The target is the UPF0310 protein UAY_01321 from Bacilli: MNYWIGVASKDHVELGVTGGFSQLCHGKSAPLNKMKKGDWLIYYAPKQRLKSKEPCQKFIALGQVLPGDTYSVEMAPGFVPFRKNIDFLKNIKPVPLQAVSDFPLWQEYRSRLRFGHFQIPKELFDFITSGMKEA

The starting design is a 75-residue minibinder: MLELDEELDLTVDPDKVVELDDDRIAFETTDGNYIYMEDGDLYLVQDGEEGYLSEEAFDDDDIEELRALVEEAQQ

The site is rich in positive charge, with target K28, K47, K53, R110, R112 and R114 alongside the nonpolar V7, P31, L113 and F115. All structures and effects described here are computational predictions, not measurements. Each mutant is compared with the parent sequence, the best design so far. Residues belong to the binder unless marked as the target's.

The first mutant is E7L/L8N/N33D. In the first helix, E7 forms a salt bridge with target R110 and L8 rests on target L113, while strand residue N33 grazes target R114. With these mutations, the predicted association improves, and this becomes the parent sequence. L7 takes over the contact with target L113, N8 has no steady partner, and D33 pairs with target R114. The new charge pair plausibly helps, but its share cannot be separated.

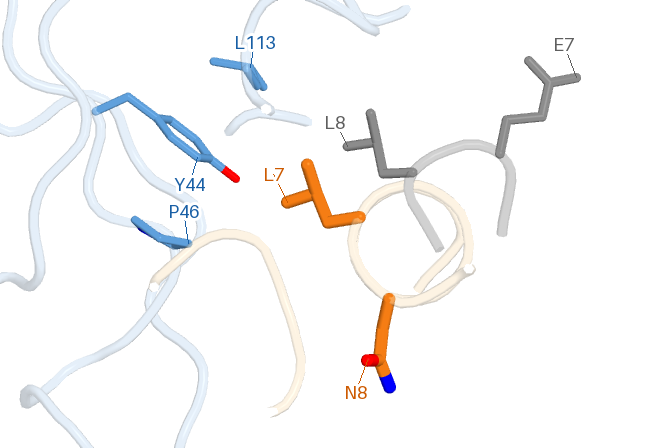
E7L/L8N near target Y44, P46 and L113, with the old binder overlaid on the new pose; old side chains are gray, new ones orange and target residues blue. In every panel, a dashed line is a polar contact in that particular model; the discussion ignores those that don't recur across predictions.

D33E/L53M lengthens the acid paired with target R114 and replaces a loop leucine that skims target R114 and G116. The computed outcome for binding is essentially no change, so the parent sequence stays. E33 keeps the salt bridge and M53 remains peripheral, suggesting that either acid can reach the arginine.

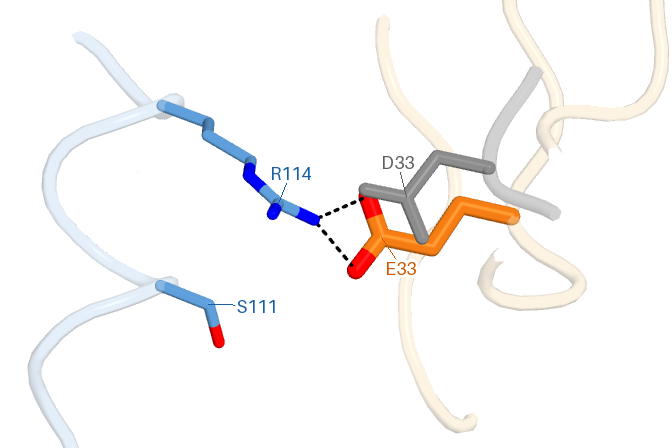
D33E beside target S111 and R114.

D41L/E50D/E55A alters three acids: D41 pairs with target K28, E50 brushes target F115, and E55 lies against target H26. Predicted affinity is severely compromised. The new residues make only glancing contacts, and Q46 loses hydrogen bonds to the target. Leucine cannot answer a lysine's charge, which may be part of the cost.

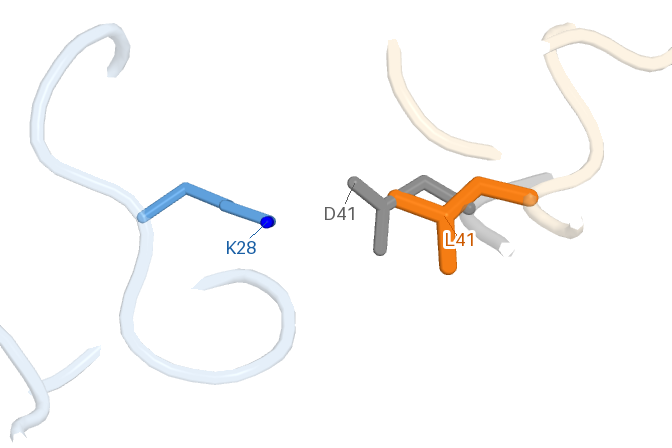
D41L beside target K28.

In Q46I/E50M/D61V, the original strand glutamine hydrogen-bonds to target S111 and R112, E50 skims target F115, and helical D61 pairs with target K53. This mutant is expected to bind far less tightly than the parent sequence. I46 keeps contact without the hydrogen bonds, M50 stays marginal and V61 disengages. Lost polar pairing, including that of D33 with target R114, is a likely cause.

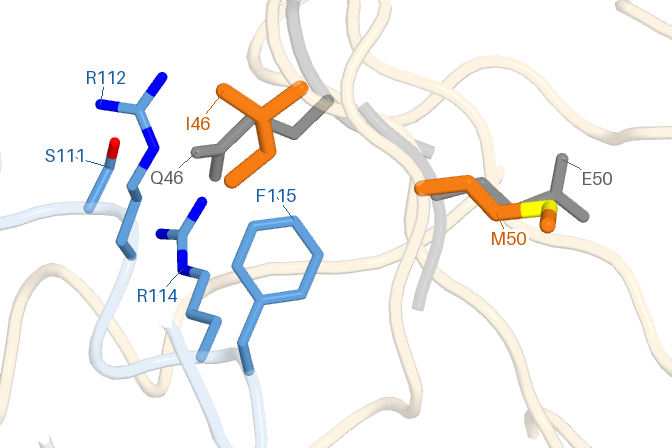
Q46I/E50M with target S111, R112, R114 and F115.

Next is D9E/Y52D/D59G. Strand residue Y52 lies across target C25, K28 and P31; in the loops, D9 grazes target R114 and D59 pairs with target K53. The modelled association deteriorates. E9 gains a backbone hydrogen bond to target R114, but G59 has no partner. D52 retains the backbone bond to target G116 while leaving target K28 and P31, so the ring's broad surface is probably missed.

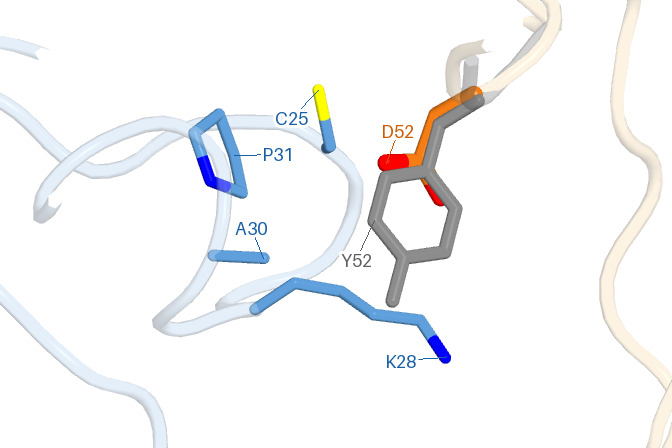
Y52D with target C25, K28, A30 and P31.

E3R/R67K changes a loop acid that lightly meets target L97, Q98 and S101, and a helical arginine with no stable target contact. The predicted outcome is a decline. Neither new residue engages the target. L7 shifts from target L113 to Q57, and Q46 loses its bonds to target R112, but the contacts do not show why.

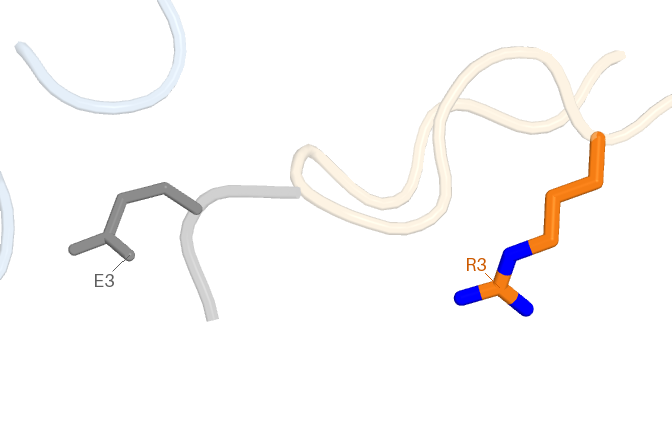
E3R, with the old binder overlaid on the new pose and no target residue close enough to draw.

L4F/D41L/S54M replaces a helical leucine resting on target Q57, the acid paired with target K28, and a loop serine tucked against target V7 and F115. Computed affinity is greatly reduced. F4 makes little contact, L41 trades the salt bridge for target H26, and M54 keeps the backbone bond to target R114. Both the lost charge and extra bulk at 54 may contribute.

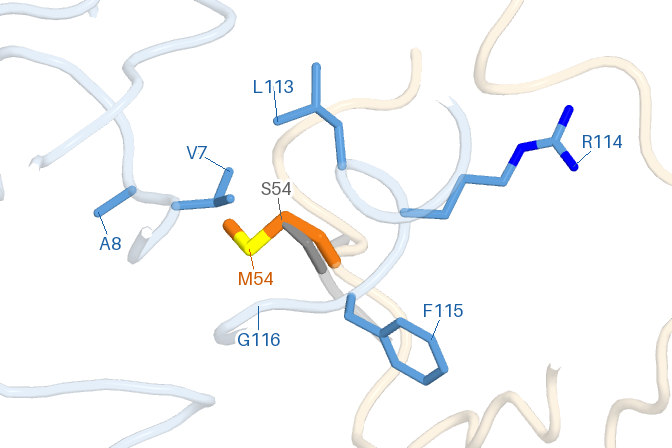
S54M among target V7, A8 and L113 through G116.

G51R/F58M/D61N involves a strand glycine near target F115, a loop phenylalanine against target R114, and an acid paired with target K53. The mutant is predicted to bind much less tightly than the parent sequence. It cannot be placed reliably on the target, so there are no new contacts to interpret.

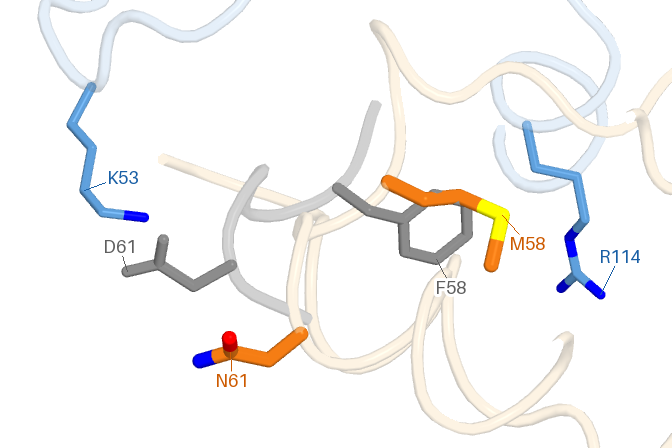
F58M/D61N with target K53 and R114.

G51M/A57D changes the same glycine and a loop alanine that brushes target P46 and L113. The predicted association deteriorates sharply, again without a trustworthy binding arrangement. Both mutants put a long side chain at 51, hinting at limited room there, although neither isolates that change.

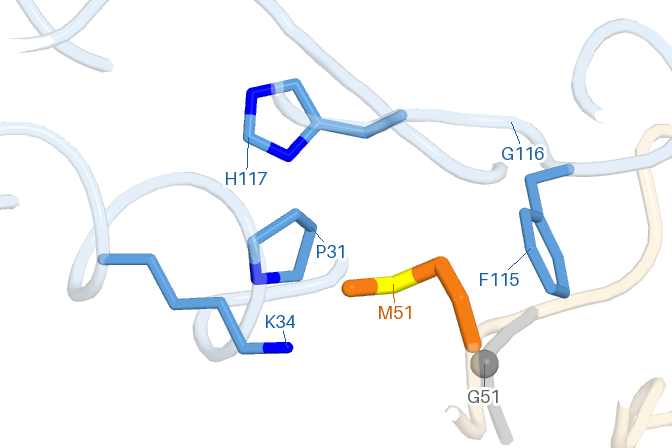
G51M with target P31, K34, F115, G116 and H117.

In M37E/D60A, the strand methionine has no steady target contact, while D60, in the second helix, pairs with target K47 and hydrogen-bonds to the backbone of target K51. The computed outcome is an improvement, and both mutations join the parent sequence. E37 stays out of contact and A60 only skims target K47 and L50. However, E56 now settles against target S9 and P46 and hydrogen-bonds to target H26. Better seating of this loop may outweigh the lost salt bridge, though either mutation could be responsible.

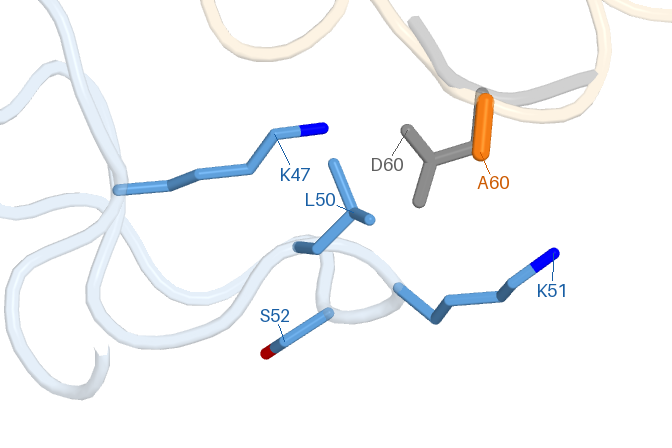
D60A with target K47, L50, K51 and S52.

L7E/Q46I/F58Y alters L7, whose backbone now bonds to target R114, Q46, bonded to target S111, and F58, which meets target K47 and R114. Predicted affinity is badly compromised. The binder shifts, E7 and Y58 lack steady contacts, and I46 touches target S111 without bonding to it. Isoleucine again seems a poor substitute for an amide.

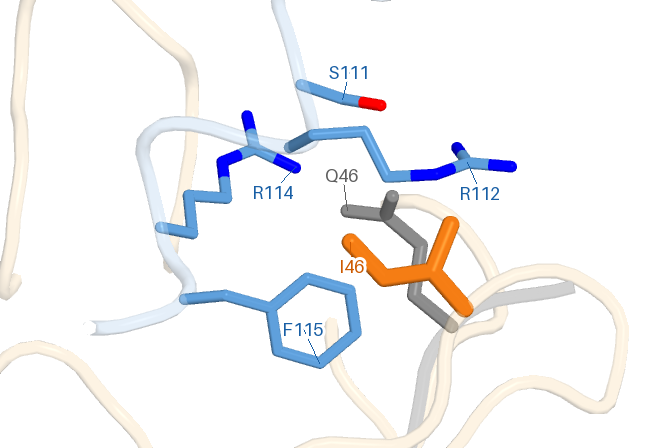
Q46I with target S111, R112, R114 and F115.

D5K/T30V changes a helix residue and a loop residue, neither in steady contact with the target. By prediction, this mutant may well bind less tightly than the parent sequence. The replacements also stay clear, yet D31 and D33 lose their salt bridges to target R114. An indirect disturbance of that acidic patch could explain the result.

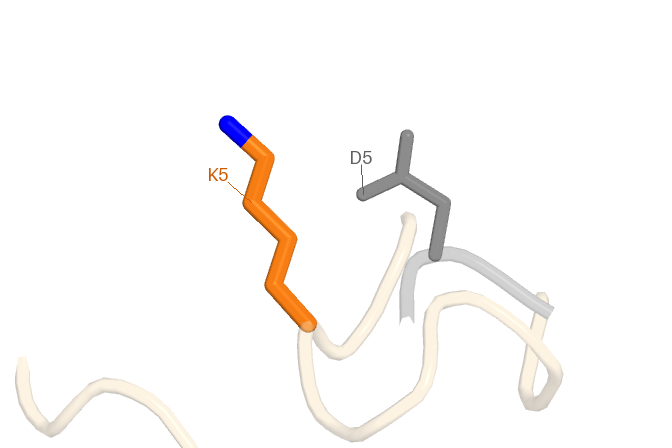
D5K, with the old binder superimposed on the new pose and no target residue within drawing range.

E49N/A60E replaces a strand acid paired with target R112 and the alanine near target K47 and L50. The modelled association weakens greatly. N49 lies against target F115 with no salt bridge, E60 meets target K51, and E56 leaves target S9, H26 and P46. The missing charge pair and the unseated loop are both plausible causes.

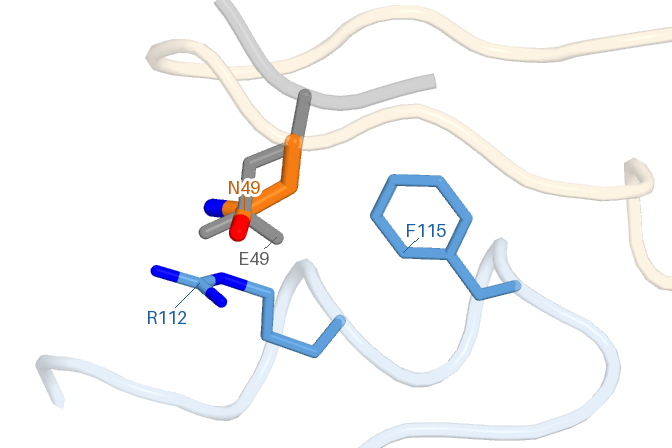
E49N with target R112 and F115.

In M1L/E6R/L44N, M1 grazes target S101 and D102, E6 grazes target R114, and strand residue L44 presses against target R114 and F115. The predicted outcome is a decline. L1 and R6 make no stable contact, N44 keeps only target F115, and E56 again loses its hold. Leucine probably suits the aromatic ring and the arginine's hydrocarbon stem better than a polar amide does.

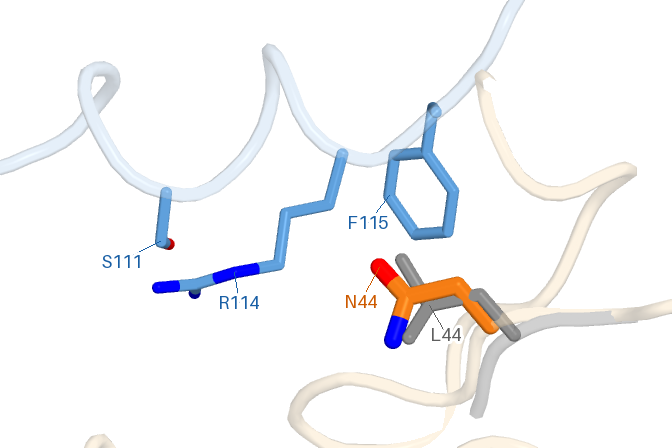
L44N with target S111, R114 and F115.

L7E/Q46M/S54N changes L7 and S54, both bonded through their backbones to target R114, and the glutamine bonded to target S111. Computed affinity falls steeply. E7 only brushes target R110, M46 lacks the hydrogen bonds, and N54 adds contacts with target L113 and G116 while E56 rearranges. Those additions apparently cannot offset the losses.

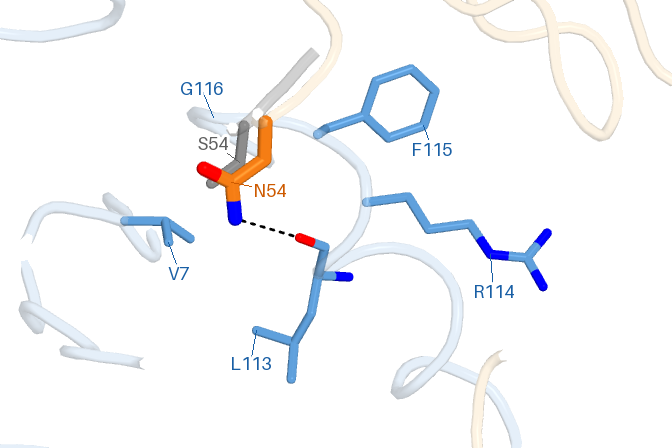
S54N among target V7 and L113 through G116.

L44I/S54D alters two residues that both lie against target R114 and F115. The mutant is expected to bind far less tightly than the parent sequence, and no dependable complex emerges. A carboxylate may be costly to bury beside target V7 and F115, even on a basic surface, though isoleucine's different branching could also matter.

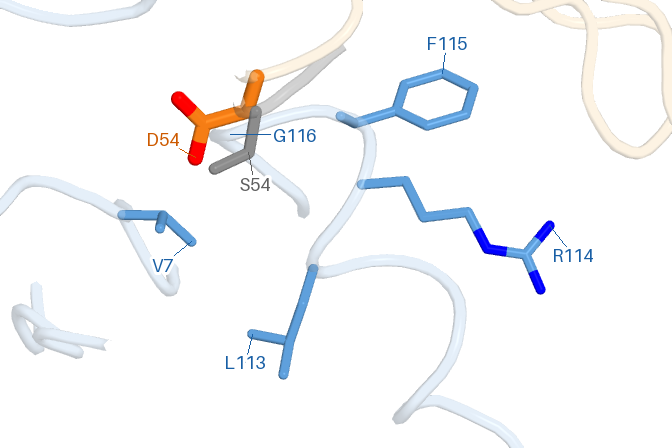
S54D among target V7 and L113 through G116.

Y52F/L53G/E55L changes the tyrosine spanning target C25, K28 and P31, plus loop residues in light contact: L53 with target R114 and G116, and E55 with target H26 and K47. The predicted association deteriorates severely, and the binder's placement is too uncertain to show contacts. Glycine might loosen the segment that bonds to the target backbone, but no single mutation can be blamed.

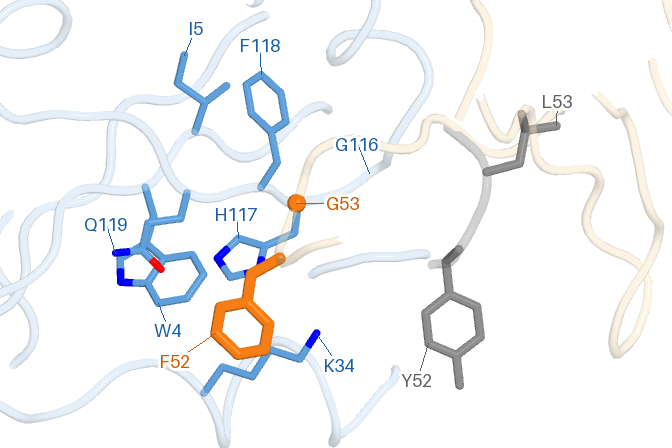
Y52F/L53G overlaid on the parent's pose, near target W4, I5, K34 and G116 through Q119.

The best design carries E7L/L8N/N33D/M37E/D60A and is predicted to bind far better than the starting one: MLELDELNDLTVDPDKVVELDDDRIAFETTDGDYIYEEDGDLYLVQDGEEGYLSEEAFDADDIEELRALVEEAQQ

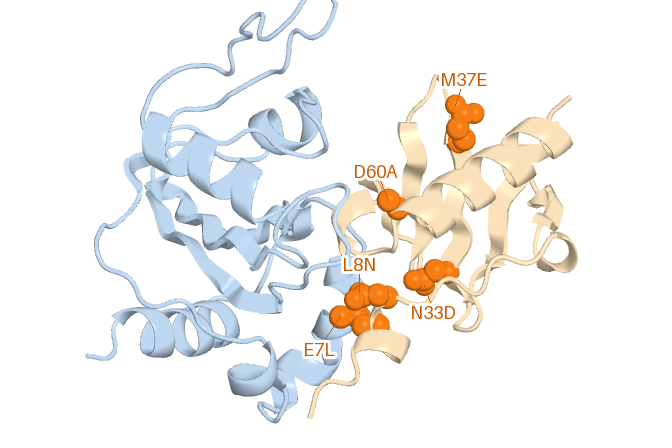
The final complex, with the target pale blue, the binder pale orange and side chains that differ from the start as orange spheres.

The predictions favor a binder built around target R114 and F115. Acids at 31 and 33 meet the arginine's charge, with aspartate or glutamate apparently acceptable at 33, while L44 and F58 supply nonpolar contact. Y52 and S54 bond backbone to backbone with target G116 and R114, respectively, and the favored side chains are a broad ring at 52 and a small, neutral serine at 54. Glutamine at 46 provides hydrogen bonds to target S111. Around this center, D41, E49 and the pair D59 and D61 answer target K28, R112 and K53, respectively, and E56 bonds to target H26.

Because the mutations come in groups, these preferences remain inferences. The predictions argue against long side chains at 51, larger or charged ones at 54, hydrophobic replacements at 41 or 46, and neutralizing 49. Mutants that turn acids near the binder's N-terminus into bases also fare worse, as might be expected opposite a positive site. Still, not every salt bridge needs keeping: the favored design has alanine at 60, with the nearby E56 seated against the target.